# Nanobody design against a Strongyloididae phospholipase A(2)

Target, phospholipase A(2), possibly a single domain: MSKVWTFLFFLLFFKNNVYSKPQLDGQVWQCGDNFINRYLALKGALLSCTKNQSLKINNCCQIHDNCYDEKTLSKYECDTSLDKCFGDAISIEIGLKKFTCKVLISTFQIFVEMFGNRAYNKTI

Starting nanobody, numbered sequentially along the chain: QVQLVESGGGLVQAEGSLRLSCLVSGDISNVISAGWYRQAPGKQREFVARIDPEGPTHYADSVRGRFTISKDNSKKTLYLQMGSLQPEDTAVYYCRLRTDDTYWGQGTQVTVSS

The predicted pose of the binder on its target:
Amino acid sequence: MSKVWTFLFFLLFFKNNVYSKPQLDGQVWQCGDNFINRYLALKGALLSCTKNQSLKINNCCQIHDNCYDEKTLSKYECDTSLDKCFGDAISIEIGLKKFTCKVLISTFQIFVEMFGNRAYNKTI
Amino acid sequence: QVQLVESGGGLVQAEGSLRLSCLVSGDISNVISAGWYRQAPGKQREFVARIDPEGPTHYADSVRGRFTISKDNSKKTLYLQMGSLQPEDTAVYYCRLRTDDTYWGQGTQVTVSS
Repeated sequence: MSKVWTFLFFLLFFKNNVYSKPQLDGQVWQCGDNFINRYLALKGALLSCTKNQSLKINNCCQIHDNCYDEKTLSKYECDTSLDKCFGDAISIEIGLKKFTCKVLISTFQIFVEMFGNRAYNKTI
Repeated sequence: QVQLVESGGGLVQAEGSLRLSCLVSGDISNVISAGWYRQAPGKQREFVARIDPEGPTHYADSVRGRFTISKDNSKKTLYLQMGSLQPEDTAVYYCRLRTDDTYWGQGTQVTVSS
């Protein structure tokens, strides 16, 4: 595998994507710990949730990111607040979309449980 | 790109006041969070204050009631008004702006003498 081809691919990808972060309705998508995970989380939300549910979920993730960065609350308190925020967000719909969006949110909650200690303890 | 330049630090006596400024160059339309952190010698950088795009403010317990964060979008400037300063507030103060990425300024020294 050529290092030149890998370098050229990175330059093209980086140049074309410098201002092109995952977005929903003009808002930066914040659920996920890196570009790929944010992209996959957004695609999951678009498949499983309404746009309005997804916007509220994104706000929940912003609040949670601040909670982790600021460390004025414990990780447990941050994560408990996220769970409540997600519950409120999915409940703006009833029927099938409430159920499918809840499934997505459950995967986000599992991800936070498995990987959140590292993220919370990261030095700023 | 976004660049941050802090100013307004200096030496002040206890119970004194200072106002820090953070001039932002670049596009601020995608700002998710703007705030101040500080780092005392030998300690980790710690949260001081945050202002959200719609106006709500948040403070660390150690500064609540003494410090006020504000912004002026027309001047692209973030402010920290620091009152009732104590020697324990001595630190380098950093402006932080968050978009898709996180941006930090170079820091400004605040020294509070007893």

All structures and outcomes here came from computational prediction, and none was measured in an assay.

## S33E

S33E was predicted to weaken binding greatly. The serine in CDR1 had only grazed the target's N66, and the variant could not be placed reliably. N66 shares a helix with D65, D69 and E70, so a glutamate may have been repelled by that acidic surface.

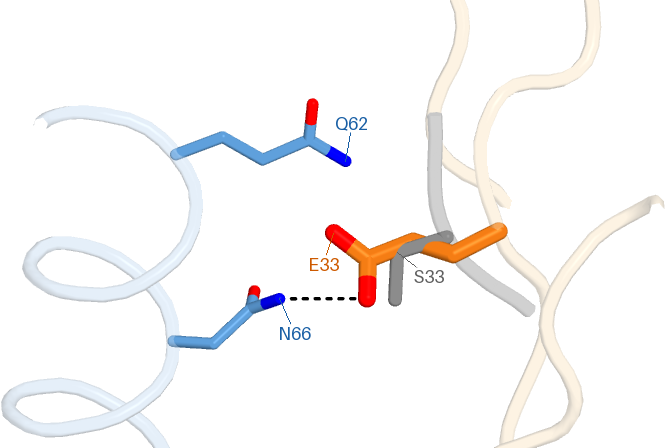
S33E near target Q62 and N66, with the old side chain gray, the new one orange and target residues blue. Each close-up shows one of several predicted models, with close polar atoms joined by dashes; the text counts only contacts that most of the models share.

## R96N/R98T

Against the working design, R96N/R98T showed far poorer modelled binding. In CDR3, R96 had formed a salt bridge with target D69, while R98 bridged to D65 and hydrogen-bonded to Q30. No dependable pose emerged, plausibly because two short, neutral side chains could not replace those charge pairs.

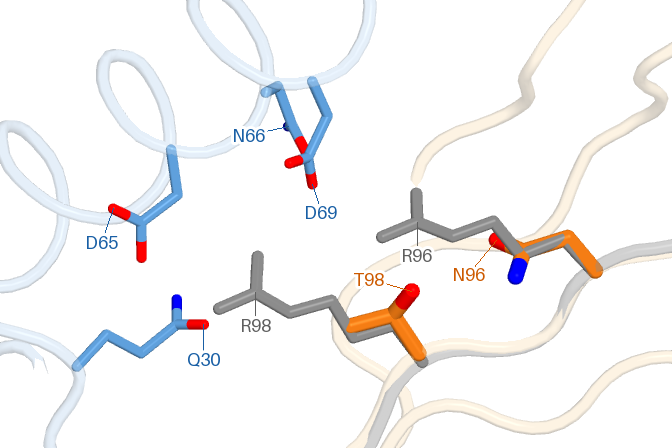
R96N/R98T overlaid on the earlier pose, with target Q30, D65, N66 and D69.

## D100Y

According to the prediction, D100Y made the nanobody better at holding the target. The CDR3 aspartate had rested against the target's loop residues K21 and V28. Tyrosine kept both contacts, lay against P22, and added hydrogen bonds to Q23 and the backbone of K21 and P22. A broad ring with a polar tip seemed to suit this loop, and the variant became the working design.

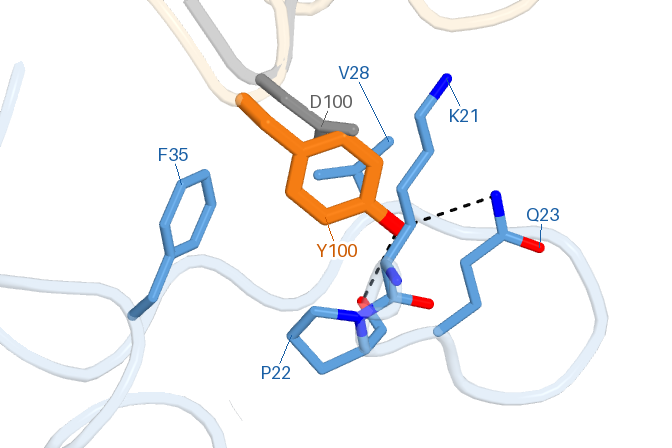
D100Y with target K21, P22, Q23, V28 and F35.

## S29D

S29D came out as probably a neutral change. Neither side chain at this CDR1 position touched the target consistently. The backbone hydrogen bond from binder I32 to target Q62 dropped out without evident cost, and the working design kept S29.

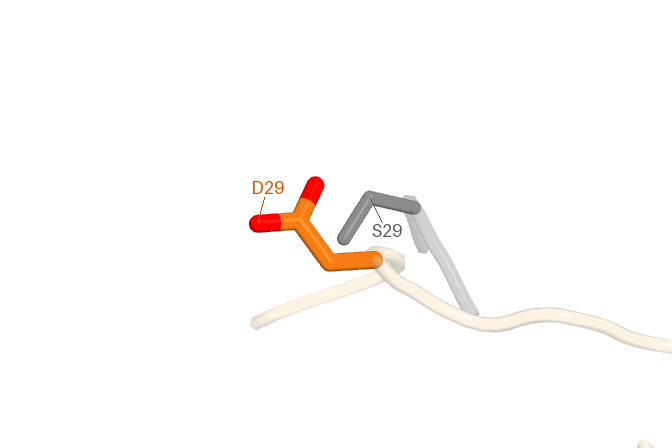
S29D, with no target residue close enough to show.

## R50A/R98E

With R50A/R98E, the nanobody was expected to hold the target much less firmly. R50 in CDR2 had lain against target N66 and paired with E70. Alanine removed that charge, while glutamate at binder position 98 replaced the partner of target D65 with a like charge. Either could explain why the model found no convincing pose.

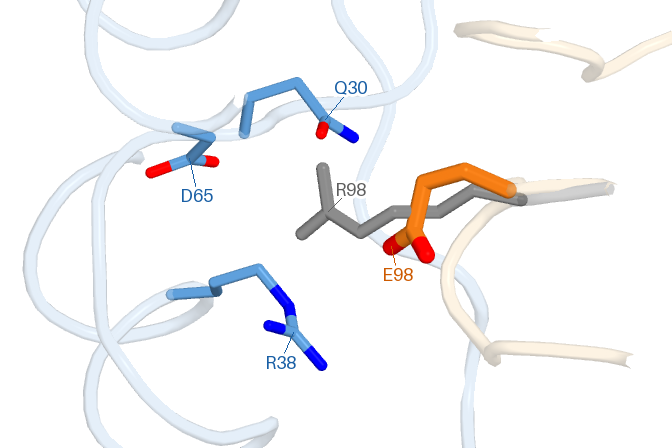
R98E overlaid on the earlier pose, with target Q30, R38 and D65.

## Y100S

The calculation gave Y100S weaker binding. Serine still touched target K21 and V28 but lost the P22 contact and the tyrosine's hydrogen bonds, presumably for lack of reach. Elsewhere, binder I32 left target V28, and a new contact between binder R45 and target I124 did not compensate.

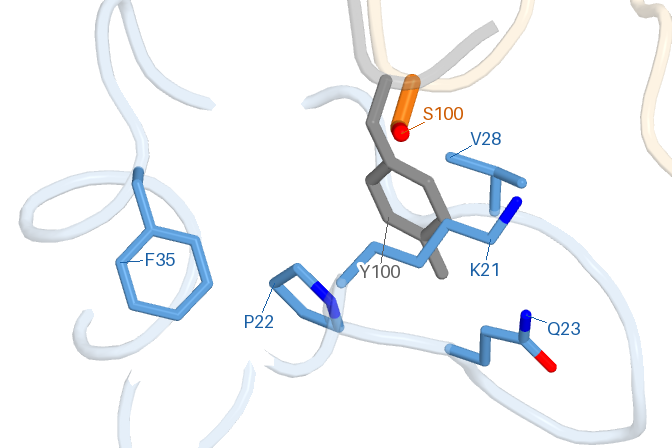
Y100S with target K21, P22, Q23, V28 and F35.

## N30L/R98K

N30L/R98K surpassed the working design in predicted binding. In CDR1, leucine gave up the asparagine's hydrogen bond to target Q23 but kept a nonpolar surface against V28. In CDR3, lysine lost the hydrogen bond to target Q30, yet bridged to both D65 and D69 and no longer sat close to the target's positively charged R38. Either change could have supplied the gain, and both were carried forward.

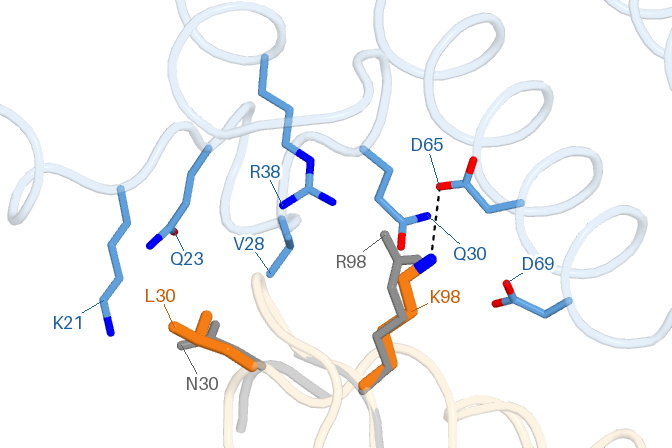
N30L/R98K with target K21, Q23, V28, Q30, R38, D65 and D69.

## D52T/R96N

By the model's account, D52T/R96N left the nanobody far worse at holding the target, with no trustworthy pose. D52 in CDR2 had made no lasting contact, whereas R96 had paired with target D69. Losing that salt bridge was the more obvious explanation, but R96N was never tried alone.

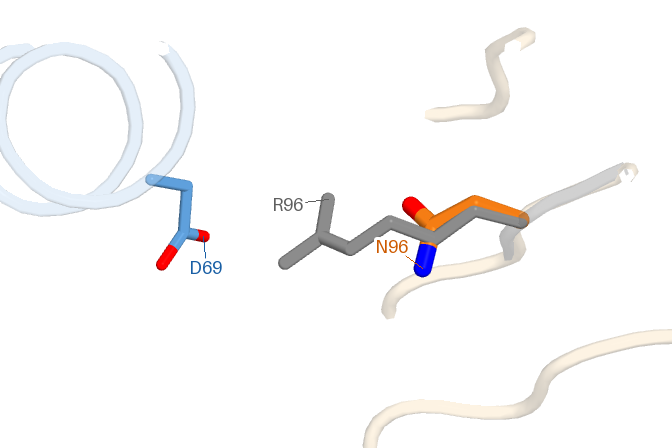
R96N overlaid on the earlier pose, with target D69.

## Y100F

Y100F was computed to be a poorer binder. The ring still lay against target K21, P22 and V28, but without the hydroxyl, the hydrogen bonds to the K21 and P22 backbone disappeared. Binder D101 gained a salt bridge to target K21, which was not enough. Together with Y100S, this suggested that the loop needed the hydroxyl held out at the end of a ring.

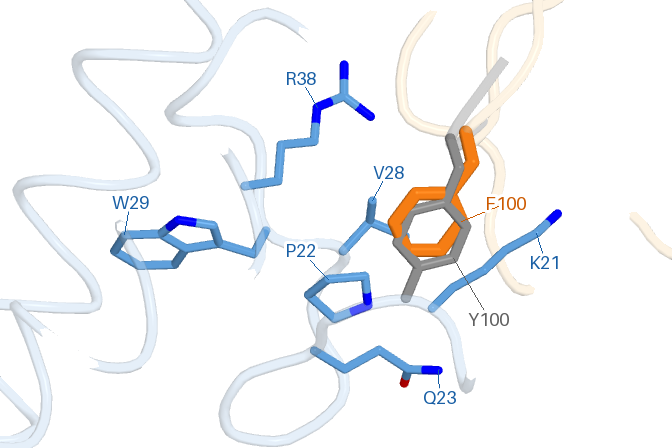
Y100F with target K21, P22, Q23, V28, W29 and R38.

## T99I

With T99I, the modelled nanobody held the target less firmly. The CDR3 threonine had no regular partner on the target, and isoleucine only brushed V28. The contacts did not explain the loss.

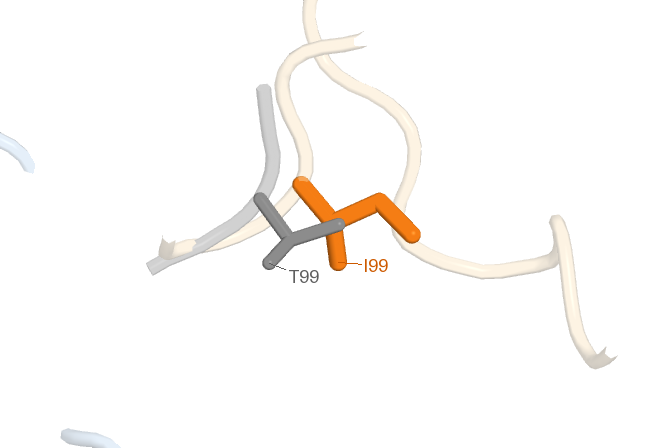
T99I, with no target residue near enough to draw.

## R50H

R50H was predicted to weaken binding sharply, and its pose was uncertain. Histidine is shorter than arginine and mostly uncharged at neutral pH, so it probably could not maintain the salt bridge to target E70 while lying along N66. This single change showed how much the model relied on R50.

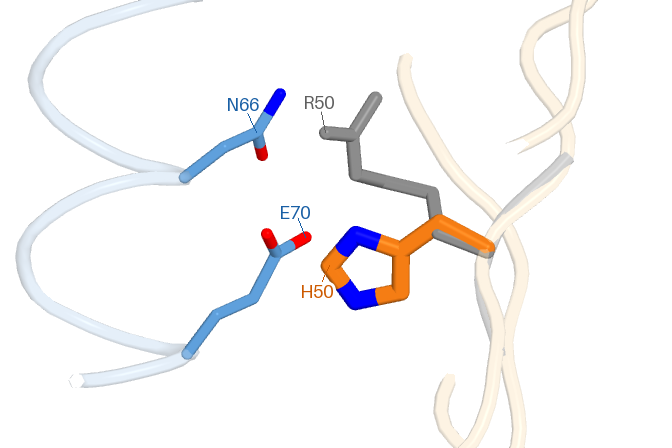
R50H overlaid on the earlier pose, with target N66 and E70.

## I32L/R50L

Beside the working design, I32L/R50L was far inferior in computed binding and had no well-defined pose. I32 in CDR1 had nestled against target V28 and Q30, with its backbone hydrogen-bonded to Q62. Leucine altered that shape, but removing the charge that R50 offered to target E70 could have been sufficient, so I32L could not be judged separately.

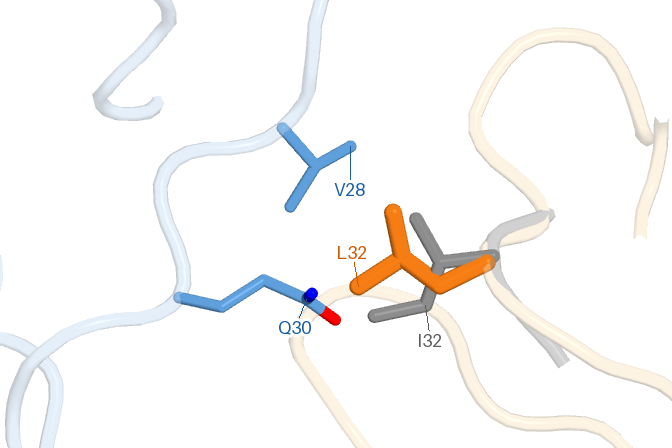
I32L overlaid on the earlier pose, with target V28 and Q30.

## L30Q/R50K

The prediction made L30Q/R50K much worse at holding the target, and left its placement unresolved. Glutamine put a polar group where leucine had met target V28. Lysine kept the charge at binder position 50 but lacked the reach and flat guanidinium group that may have suited target N66 and E70. The two effects could not be separated.

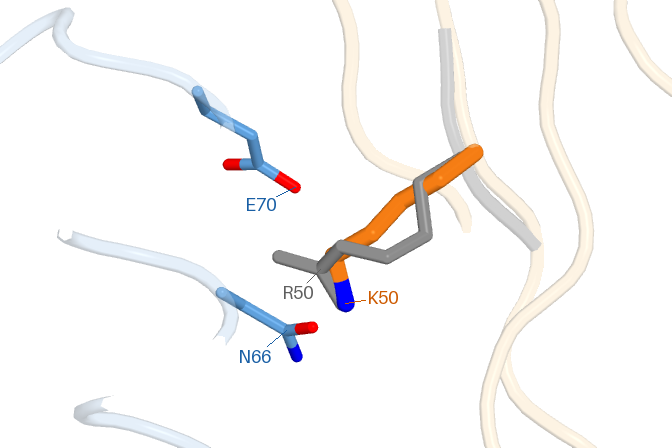
R50K overlaid on the earlier pose, with target N66 and E70.

## K98Y

K98Y was scored as probably a much worse binder, without a reliable pose. Lysine had paired with target D65 and D69, and a bulky, neutral ring could form neither salt bridge. Since both arginine and lysine had supported a complex here, positive charge was the likely requirement.

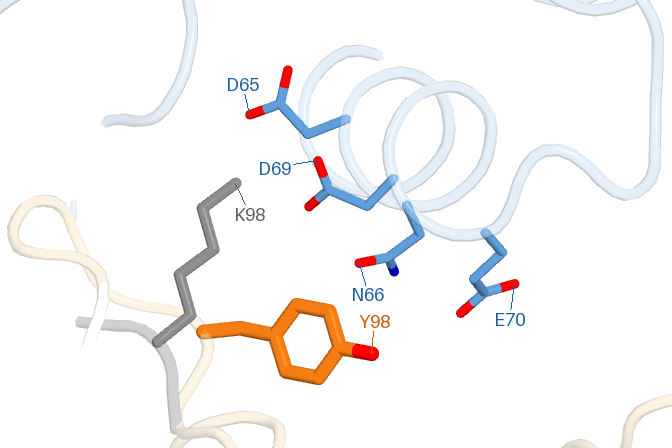
K98Y overlaid on the earlier pose, with target D65, N66, D69 and E70.

## I32A

With I32A, the nanobody's predicted grip loosened greatly. Alanine lost target V28 and Q30 and scarcely reached Q62. The surrounding contacts rearranged: binder S33 hydrogen-bonded to target Q62 and N66, and binder D52 met target I63. Meanwhile, binder L30 lost target V28, K98 lost D69, and Y100 lost its bond to the K21 backbone. The side chain at 32 apparently helped to seat both CDR1 and CDR3.

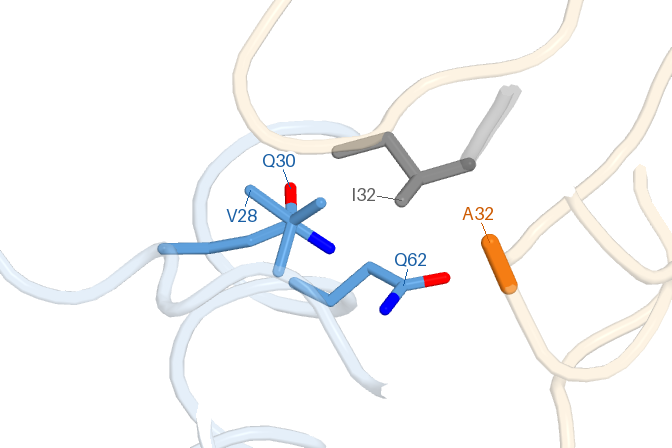
I32A with target V28, Q30 and Q62.

## I32V

I32V was predicted to strengthen binding. Valine preserved the contacts with target V28 and Q30 and the backbone hydrogen bond to Q62, so the contacts alone did not explain the gain. It may have fitted more comfortably than isoleucine while retaining the branched bulk that alanine lacked. The change joined the working design.

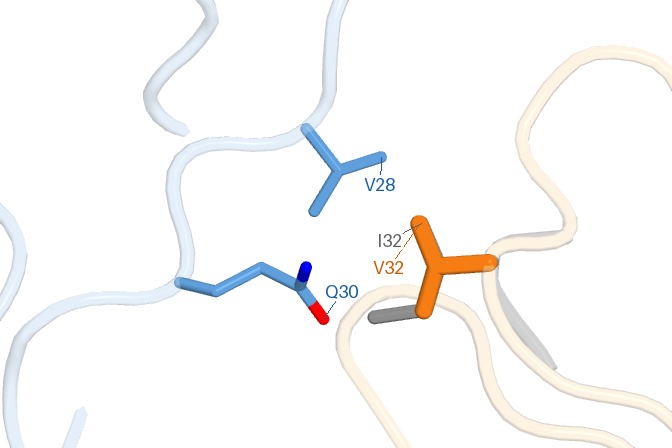
I32V with target V28 and Q30.

## D52M

Compared with the working design, D52M had much weaker modelled binding. Aspartate and methionine both merely skimmed target N66, so the contacts offered no explanation. The aspartate may have supported CDR2 or the nearby R50, but that remained a guess.

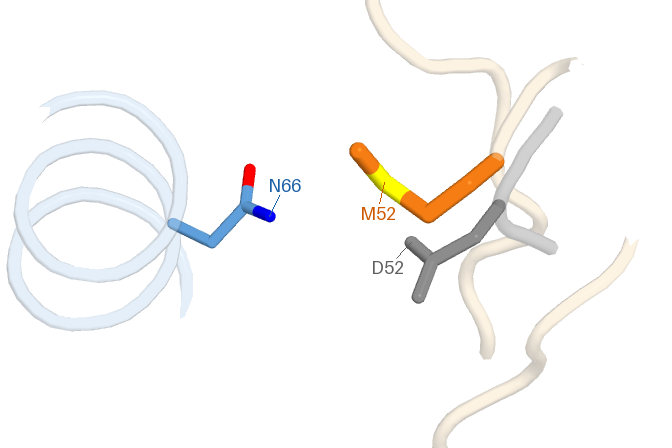
D52M with target N66.

## What the target wants from a binder

The best design carried N30L/I32V/R98K/D100Y. Its predicted binding was far better than that of the starting nanobody, with moderate confidence in the interface.

Final sequence: QVQLVESGGGLVQAEGSLRLSCLVSGDISLVVSAGWYRQAPGKQREFVARIDPEGPTHYADSVRGRFTISKDNSKKTLYLQMGSLQPEDTAVYYCRLKTYDTYWGQGTQVTVSS

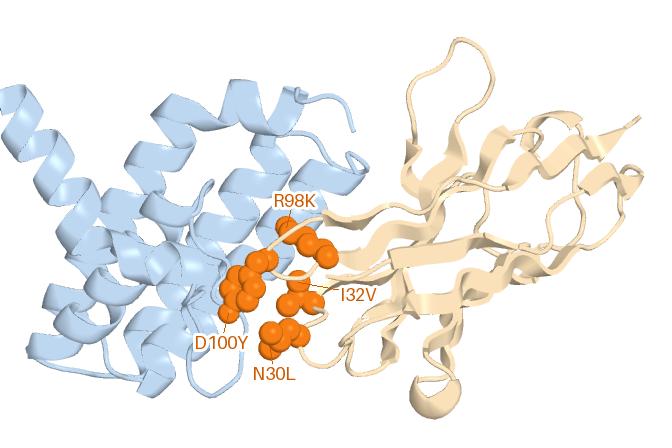
The final complex, with the target pale blue, the nanobody pale orange and the changed side chains as orange spheres.

The predictions favored positive side chains facing the target's acidic helix. In the final model, binder R50 paired with E70, R96 with D69, and K98 with D65 alone. Every variant that removed one of these charges fared far worse, although only positions 50 and 98 were tested singly.

Against the target's loops, they favored shape and well-placed hydrogen bonds. Tyrosine at binder position 100 outdid aspartate, serine and phenylalanine, covering target K21, P22 and V28 while bonding to the backbone and Q23. Position 32 did best with valine against target V28 and Q30. Binder L30 also met V28, though its benefit was never isolated. Additional contacts came from binder D101 with target K21, framework F47 with E70, and framework Y37 and W104 with I124.

The predictions argued against glutamate at binder position 33, alanine at 32, and the hydrophobic changes D52M and T99I, at two positions that mattered despite making little direct contact.